The target is an SGNH/GDSL hydrolase family protein from Campylobacter.

Target sequence: MINKNIVLLGESHFAFKNGITQGILDTGCNCFNLSLGGTPSLQNLYELVRNKKLLKNADLIITGSNTHDIAQYNSLDLFPKSYQVINWLYKELYFLKKKIICFIAPTPQKWLNENCVKYINTLHKKLAARYGFNIIDMNEKHLKSLYKLIQRDEAHDFDFIYERAWKKYSKQY

Starting minibinder: MKRKRLIKSLLFLRKFLSIVIKILFLSDDSDDPEAEEKLFKKLEKLIEEFEDDDDDEDDDDEDDD

Predicted starting complex, target first:
Amino acid sequence: MINKNIVLLGESHFAFKNGITQGILDTGCNCFNLSLGGTPSLQNLYELVRNKKLLKNADLIITGSNTHDIAQYNSLDLFPKSYQVINWLYKELYFLKKKIICFIAPTPQKWLNENCVKYINTLHKKLAARYGFNIIDMNEKHLKSLYKLIQRDEAHDFDFIYERAWKKYSKQY
Amino acid sequence: MKRKRLIKSLLFLRKFLSIVIKILFLSDDSDDPEAEEKLFKKLEKLIEEFEDDDDDEDDDDEDDD
């Protein structure tokens, strides 16, 4: 039985009782769910700051905000701002000195700009790798990709791609 | 349908996250490599089962092509 304190800092996928929350409870851990529906990274940053004492007592923090970041940063001219906000959130998570899992929720593509989906999901994964966080990407259905992200960190491949894309988008501001 | 795929994804996440949590905290408190290897094998089996079940969901035509 694992008796640890796990804090959820995310969006609606964290609110489903029979999903992530129940998986935590199945281990015997305590679950403190700070997640709100419709939550982009700026809101998660606010919840982090206002609940810092709870987060400093956490043994694991599971976070995710990619879906609503895509909705909020829905054009190329907003990408530098998305980087500022998402990096700020990840830096604050890093300074907590806790085990972190970054959850990349499935992204419905019908009404979302595909380039924004790709950019934002890539940015979340790049920043998670930069700060040494574990990544669970539900858009990856291939066993090798999930195994790679959990068991081995090959951040050099992702970092090179992300840095080149970031320089391109930030110049277009 | 989104509901059927959502329920399947949530059940997978429930089991998947349980195993990931056990792996993360086992490494903190244990030097038993057999325990860790067993958990990784459970994780690989879970992923295989999810990928096999995903074949039955390929006829989702809620969207256009």

Every structure here, and every verdict on whether a swap helps, hurts or preserves binding, is computed rather than measured.

We begin with F25Q, on the binder's first helix, where the phenylalanine lies against target I2, K4, D59, L60 and K99. Association is predicted to be less favorable than for the starting binder, which remains the working design. The variant cannot be placed reliably on the target, but polar glutamine probably covers this patch less well than a broad, nonpolar ring.

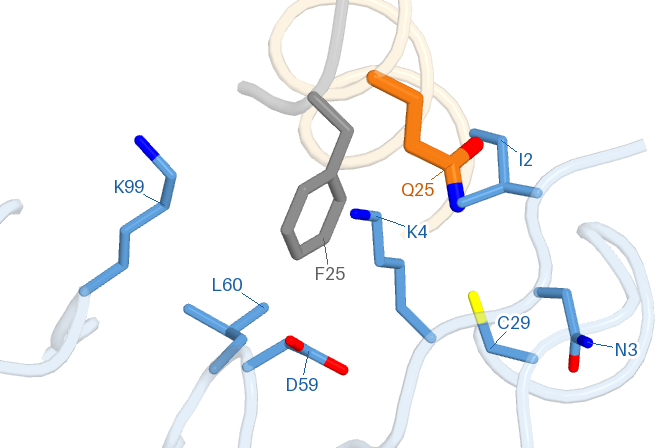
F25Q near target I2, K4, L60 and K99, with the old side chain gray, the new one orange and target residues blue. These views use one predicted model apiece and draw its polar contacts as dashes; the text goes by what most predictions agree on, which may be fewer bonds.

V20M+F25E puts an acid at the same position and lengthens V20, which touches target I150. The predicted outcome is a loss against the working design. No dependable bound structure emerges. A charge beside target L60 and D59 is plausibly costly, though the methionine may contribute too.

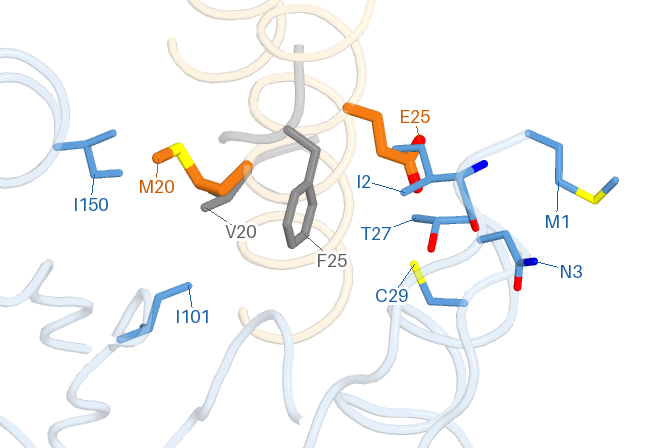
V20M+F25E, with target I2, T27, I101 and I150.

In S18F+K22L+D29M, the old serine grazes target G23, D26 and T27, the lysine rests on target I2 and T27, and the aspartate has no lasting partner. These swaps are predicted to weaken binding. The bound arrangement is uncertain, so crowding by the bulky new ring is only a guess.

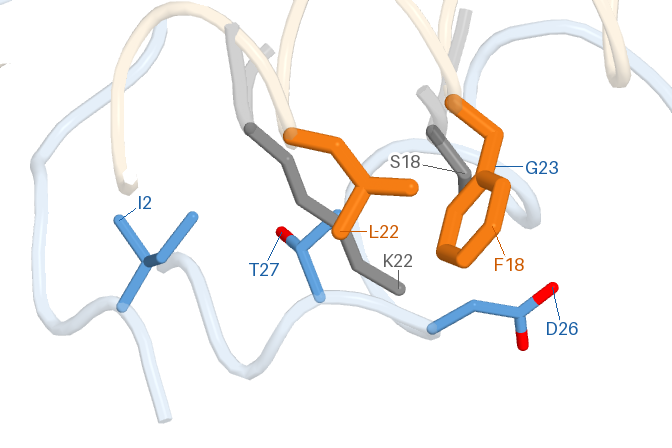
S18F and K22L beside target I2, G23, D26 and T27.

I21E replaces a first-helix isoleucine nestled against target I6, I24 and T27. This variant is computed to bind less tightly than the working design. Its placement is unresolved, but burying a carboxylate among mostly nonpolar neighbors would mean shedding water for little return.

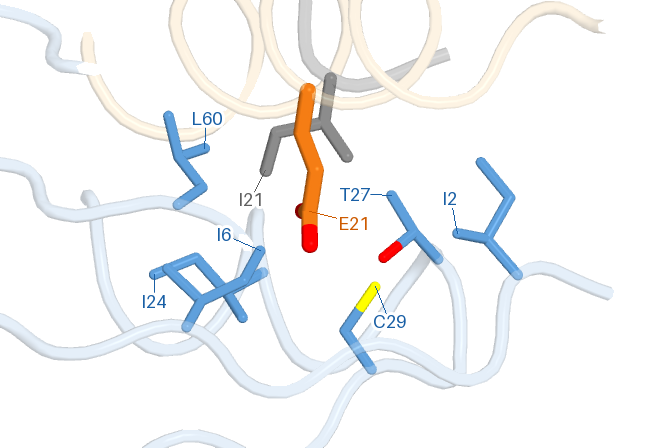
I21E among target I6, I24 and T27.

One helical turn back, L17F changes a leucine that meets target I20, I24 and I62. The variant is expected to bind far more strongly, and it becomes the working design. The binder shifts: F17 keeps target I20 and I62, leaves I24 and reaches F103 and I136, while binder F25 picks up target I6. The larger ring seems to fill this hydrophobic pocket more completely.

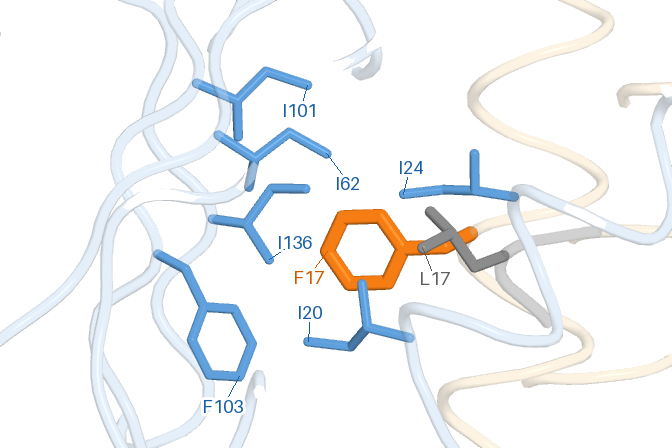
L17F with target I20, I24, I62, F103 and I136.

F40L+E44V+E51D falls on the second helix. Neither F40 nor E44 holds a steady contact, and E51 only brushes target L143, K144 and S145. Predicted association is on par with the working design, so the swaps are not kept. In a shifted pose, V44 meets target Y147, D51 meets target K144 and L40 stays free. These contacts apparently add little overall.

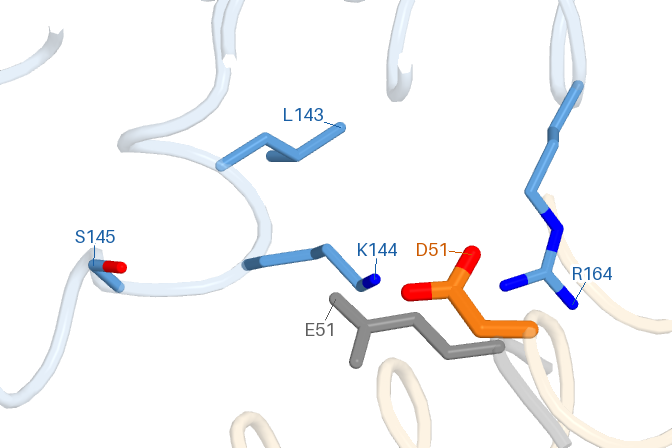
E51D near target L143, K144 and S145.

L10I+F16A reshapes a leucine lying on target F16, N18 and G19, and removes the binder's own F16 ring from target I136. The computed result is a wash, and the working design stands. Of its old partners, I10 retains only target F16, and A16 makes no steady contact. As the binder resettles, its R14 hydrogen-bonds to target N18 and its L43 meets target L146, perhaps offsetting the losses.

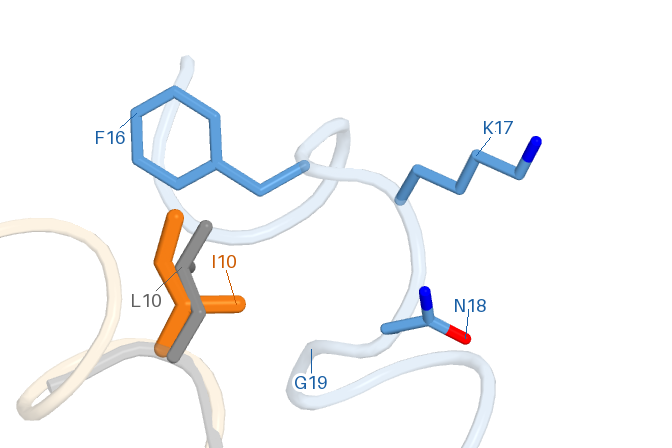
L10I beside target F16, N18 and G19.

Near the end of the first helix, L24I+S27R alters a leucine touching target L60 and a serine with no regular partner. The pair is predicted to strengthen binding and is carried forward. The pose adjusts, with I24 against target K99 and I101, and R27 hydrogen-bonding to the backbone of target R152. Binder D28 gains a salt bridge to target K99, while F25 loses target I6. Either arginine's reach or isoleucine's branched shape could be responsible.

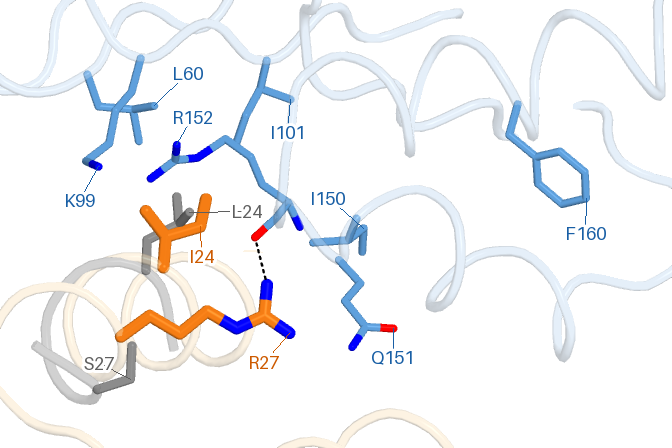
L24I+S27R with target L60, K99, I101 and R152.

F16E+F17V+E51D changes both neighboring rings: binder F16 lies on target I136, and F17 on target I20, I62, F103 and I136. E51 skims target K141, H142 and L143. The variant is modelled to bind far less tightly than the working design. In the altered pose, V17 holds only target I20, E16 grazes target I136 and M138, and D51 touches target K141. Emptying the pocket at position 17 is the likeliest cause, though that swap is not isolated.

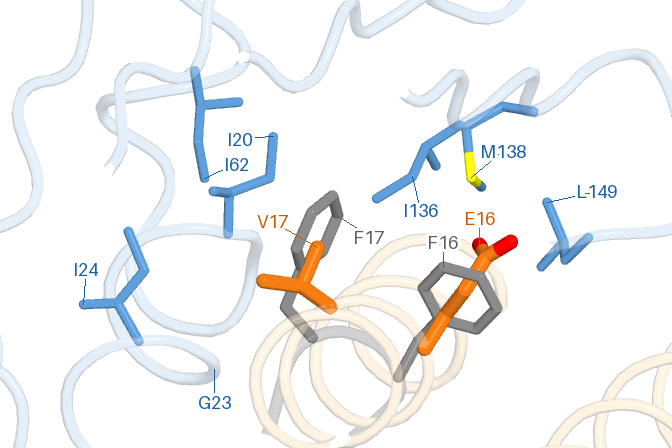
F16E and F17V among target I20, I62, I136 and M138.

K22Q+F40E+E51L spans both helices. K22 contacts target I2 and T27, F40 currently touches target Y147, and E51 only skirts the target loop around H142. The variant is expected to bind more strongly and becomes the working design. L51 settles on target K141 and H142, Q22 keeps target I2, and E40 has no stable partner. Elsewhere, binder V20 and I23 gain target L149, and L13 gains target M138. Leucine may suit the loop's nonpolar surfaces better than an acid does, but the credit belongs to the set.

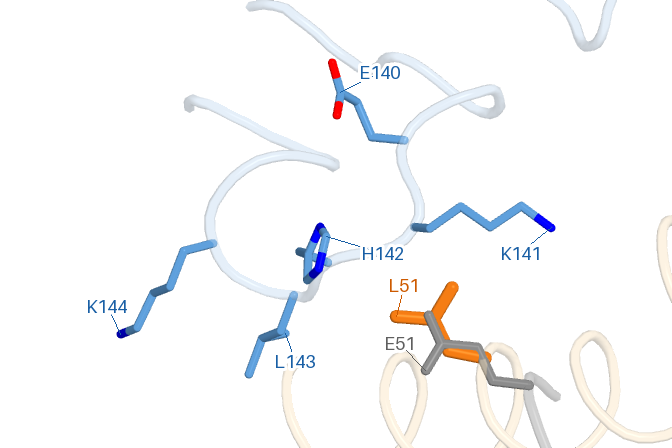
E51L beside target K141, H142 and L143.

V20S+F50A shrinks two hydrophobic residues, V20 on target L149 and F50 on target M138. Against the working design, the prediction is a loss. S20 barely reaches target I136 and Y147, and A50 loses touch. Binder I23 and R27 also let go of target L149, and L6 leaves target F16. Reduced nonpolar coverage probably explains the decline.

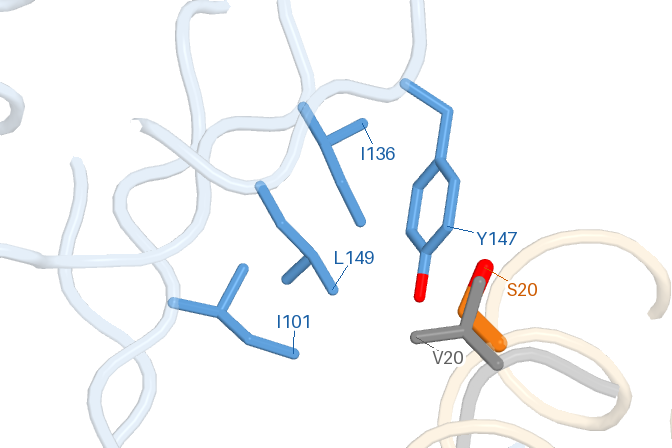
V20S with target I136, Y147 and L149.

R14S+E44Q replaces an arginine that lies along target G19, Q22 and G23 and forms a salt bridge with target D26, plus a glutamate resting on target L143. The pair is predicted to weaken binding. S14 touches target G19 and hydrogen-bonds to the backbone of target G23, but the salt bridge is gone. Q44 disengages, and the shifted binder loses its hold on target L149. Serine seems a poor substitute for arginine's length and charge, although E44Q may share the blame.

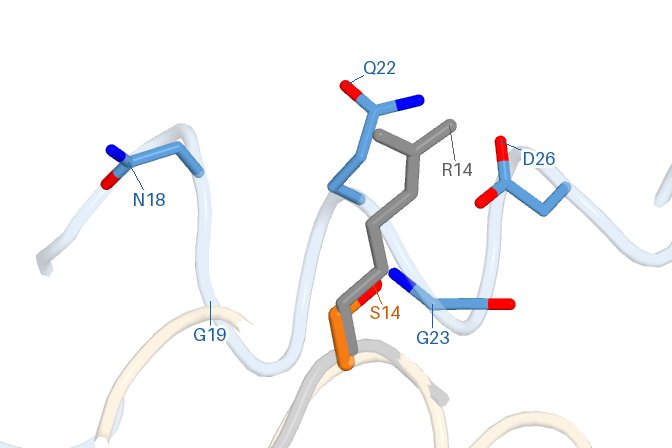
R14S near target G19, Q22, G23 and D26.

In L10I+F50Y+D58A, the leucine starts on target F16 and G19, the phenylalanine on target M138, and the aspartate without a steady contact. The variant is computed to bind about as tightly as the working design and is set aside. I10 touches target F16 and N18, and Y50 stays on target M138. These conservative swaps appear tolerable, even though binder R14 slips off target G23 and R27 loses its hydrogen bond.

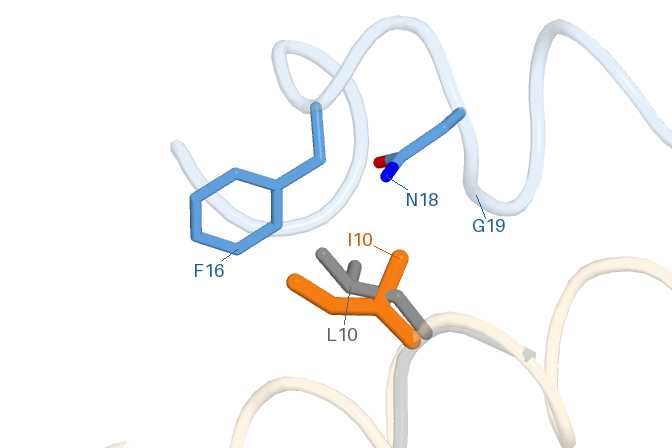
L10I with target F16, N18 and G19.

L43I+E48I changes second-helix residues that touch target Y147 and L143, respectively. The variant is expected to bind less strongly than the working design. I43 keeps its partner, but I48 does not, and binder L51 loses target H142. Glutamate's longer, flexible side chain may reach where isoleucine cannot, so added hydrophobicity need not mean better packing.

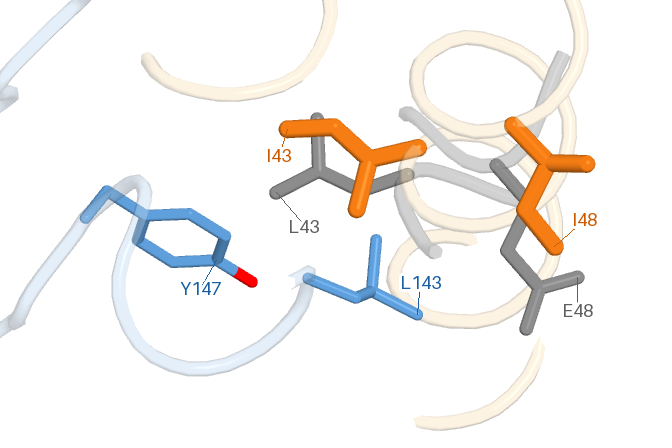
L43I+E48I beside target L143 and Y147.

F17E+L51A replaces the ring surrounded by target I20, I62, I101, F103 and I136, and trims the leucine on target K141 and H142. Binding is predicted to be far weaker than for the working design. There is no trustworthy pose to inspect, but a charge in this oily pocket is probably very costly, and alanine offers the loop little surface.

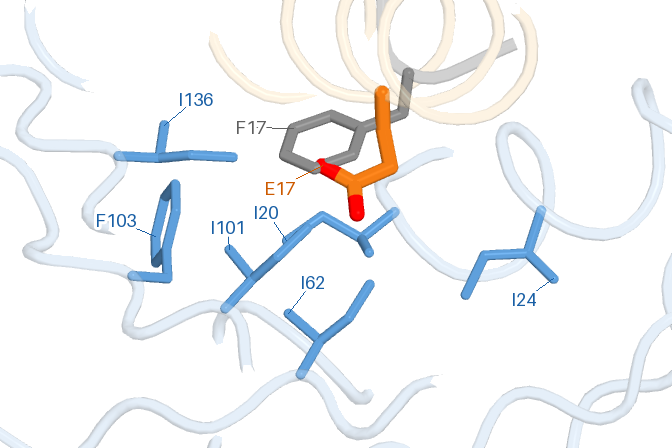
F17E among target I20, I62, I101, F103 and I136.

R14H+R27A removes two arginines, one salt-bridged to target D26 and the other now hydrogen-bonded to the backbone of target L149. Predicted association is strongly disfavored relative to the working design. H14 still lies along target G19, Q22 and G23, but offers target D26 a hydrogen bond in place of the salt bridge. A27 has no lasting contact. As the binder moves, its L13, F16 and V20 lose target M138, L146 and L149, respectively. Both variants lacking R14 fare poorly, suggesting that its charge matters, though neither tests it alone.

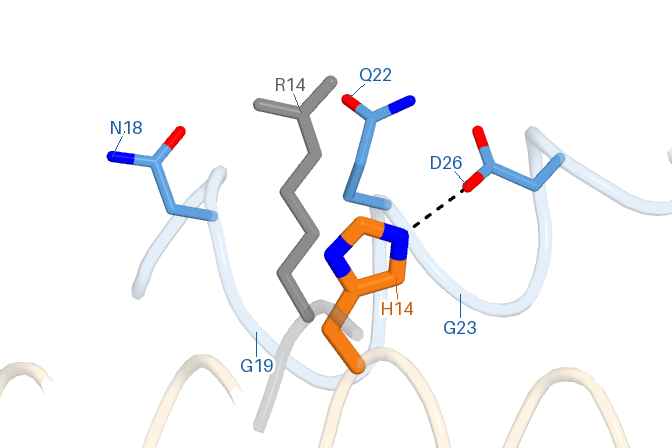
R14H with target G19, Q22, G23 and D26.

S9M+D28T changes a first-helix serine with no steady partner and the aspartate salt-bridged to target K99. The predicted outcome is a gain over the working design, and both swaps are kept. M9 reaches target M138, while T28 stays against target K99 without the charge pairing. New nonpolar contact between the methionines may outweigh the lost salt bridge, but the two effects cannot be separated.

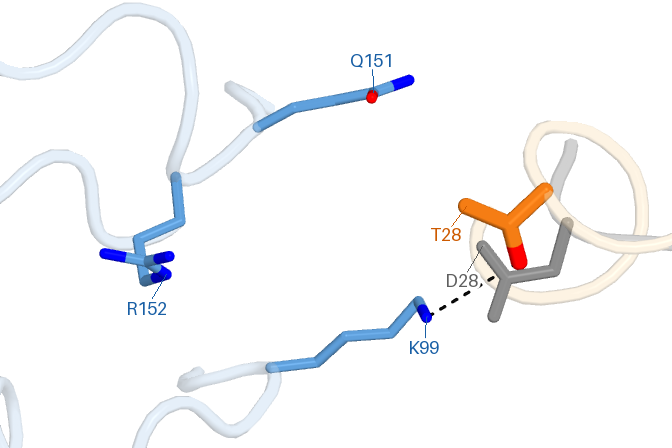
D28T near target K99, Q151 and R152.

The best design overall carries S9M+L17F+K22Q+L24I+S27R+D28T+F40E+E51L. It is predicted to bind far better than the starting binder, with a confidently modelled interface.

Final sequence: MKRKRLIKMLLFLRKFFSIVIQIIFLRTDSDDPEAEEKLEKKLEKLIEEFLDDDDDEDDDDEDDD

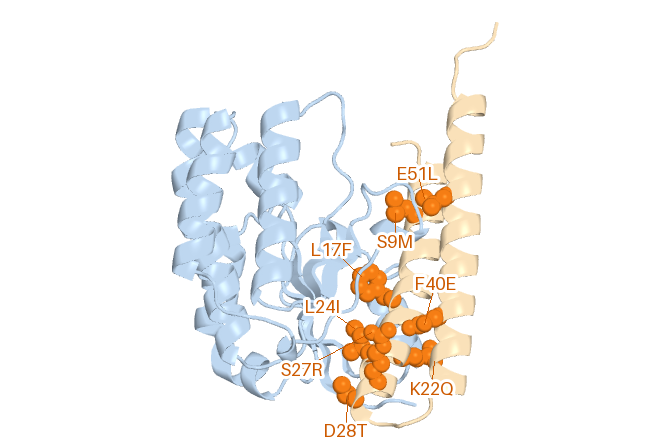
The whole final complex, with the target pale blue, the binder pale orange and side chains that differ from the start as orange spheres.

For this target, the predictions favor a hydrophobic face on the binder's first helix, anchored by phenylalanine at position 17 in the pocket lined by target I20, I62, I101, F103 and I136. Single swaps also support a nonpolar side chain at binder position 21 and an aromatic ring at 25.

Evidence from combined swaps is less direct. It favors arginine at 14 to pair with target D26, isoleucine at 24 together with arginine at 27, and nonpolar cover for the target's loops: binder M9 and an aromatic residue at 50 on target M138, V20 on target L149, and L51 on target K141 and H142. Binder positions 10 and 16 look more forgiving. The predictions argue against acids at 17, 21 or 25, glutamine at 25, smaller residues in the hydrophobic contacts at 17, 20 and 50, and giving up the positive charge at 14.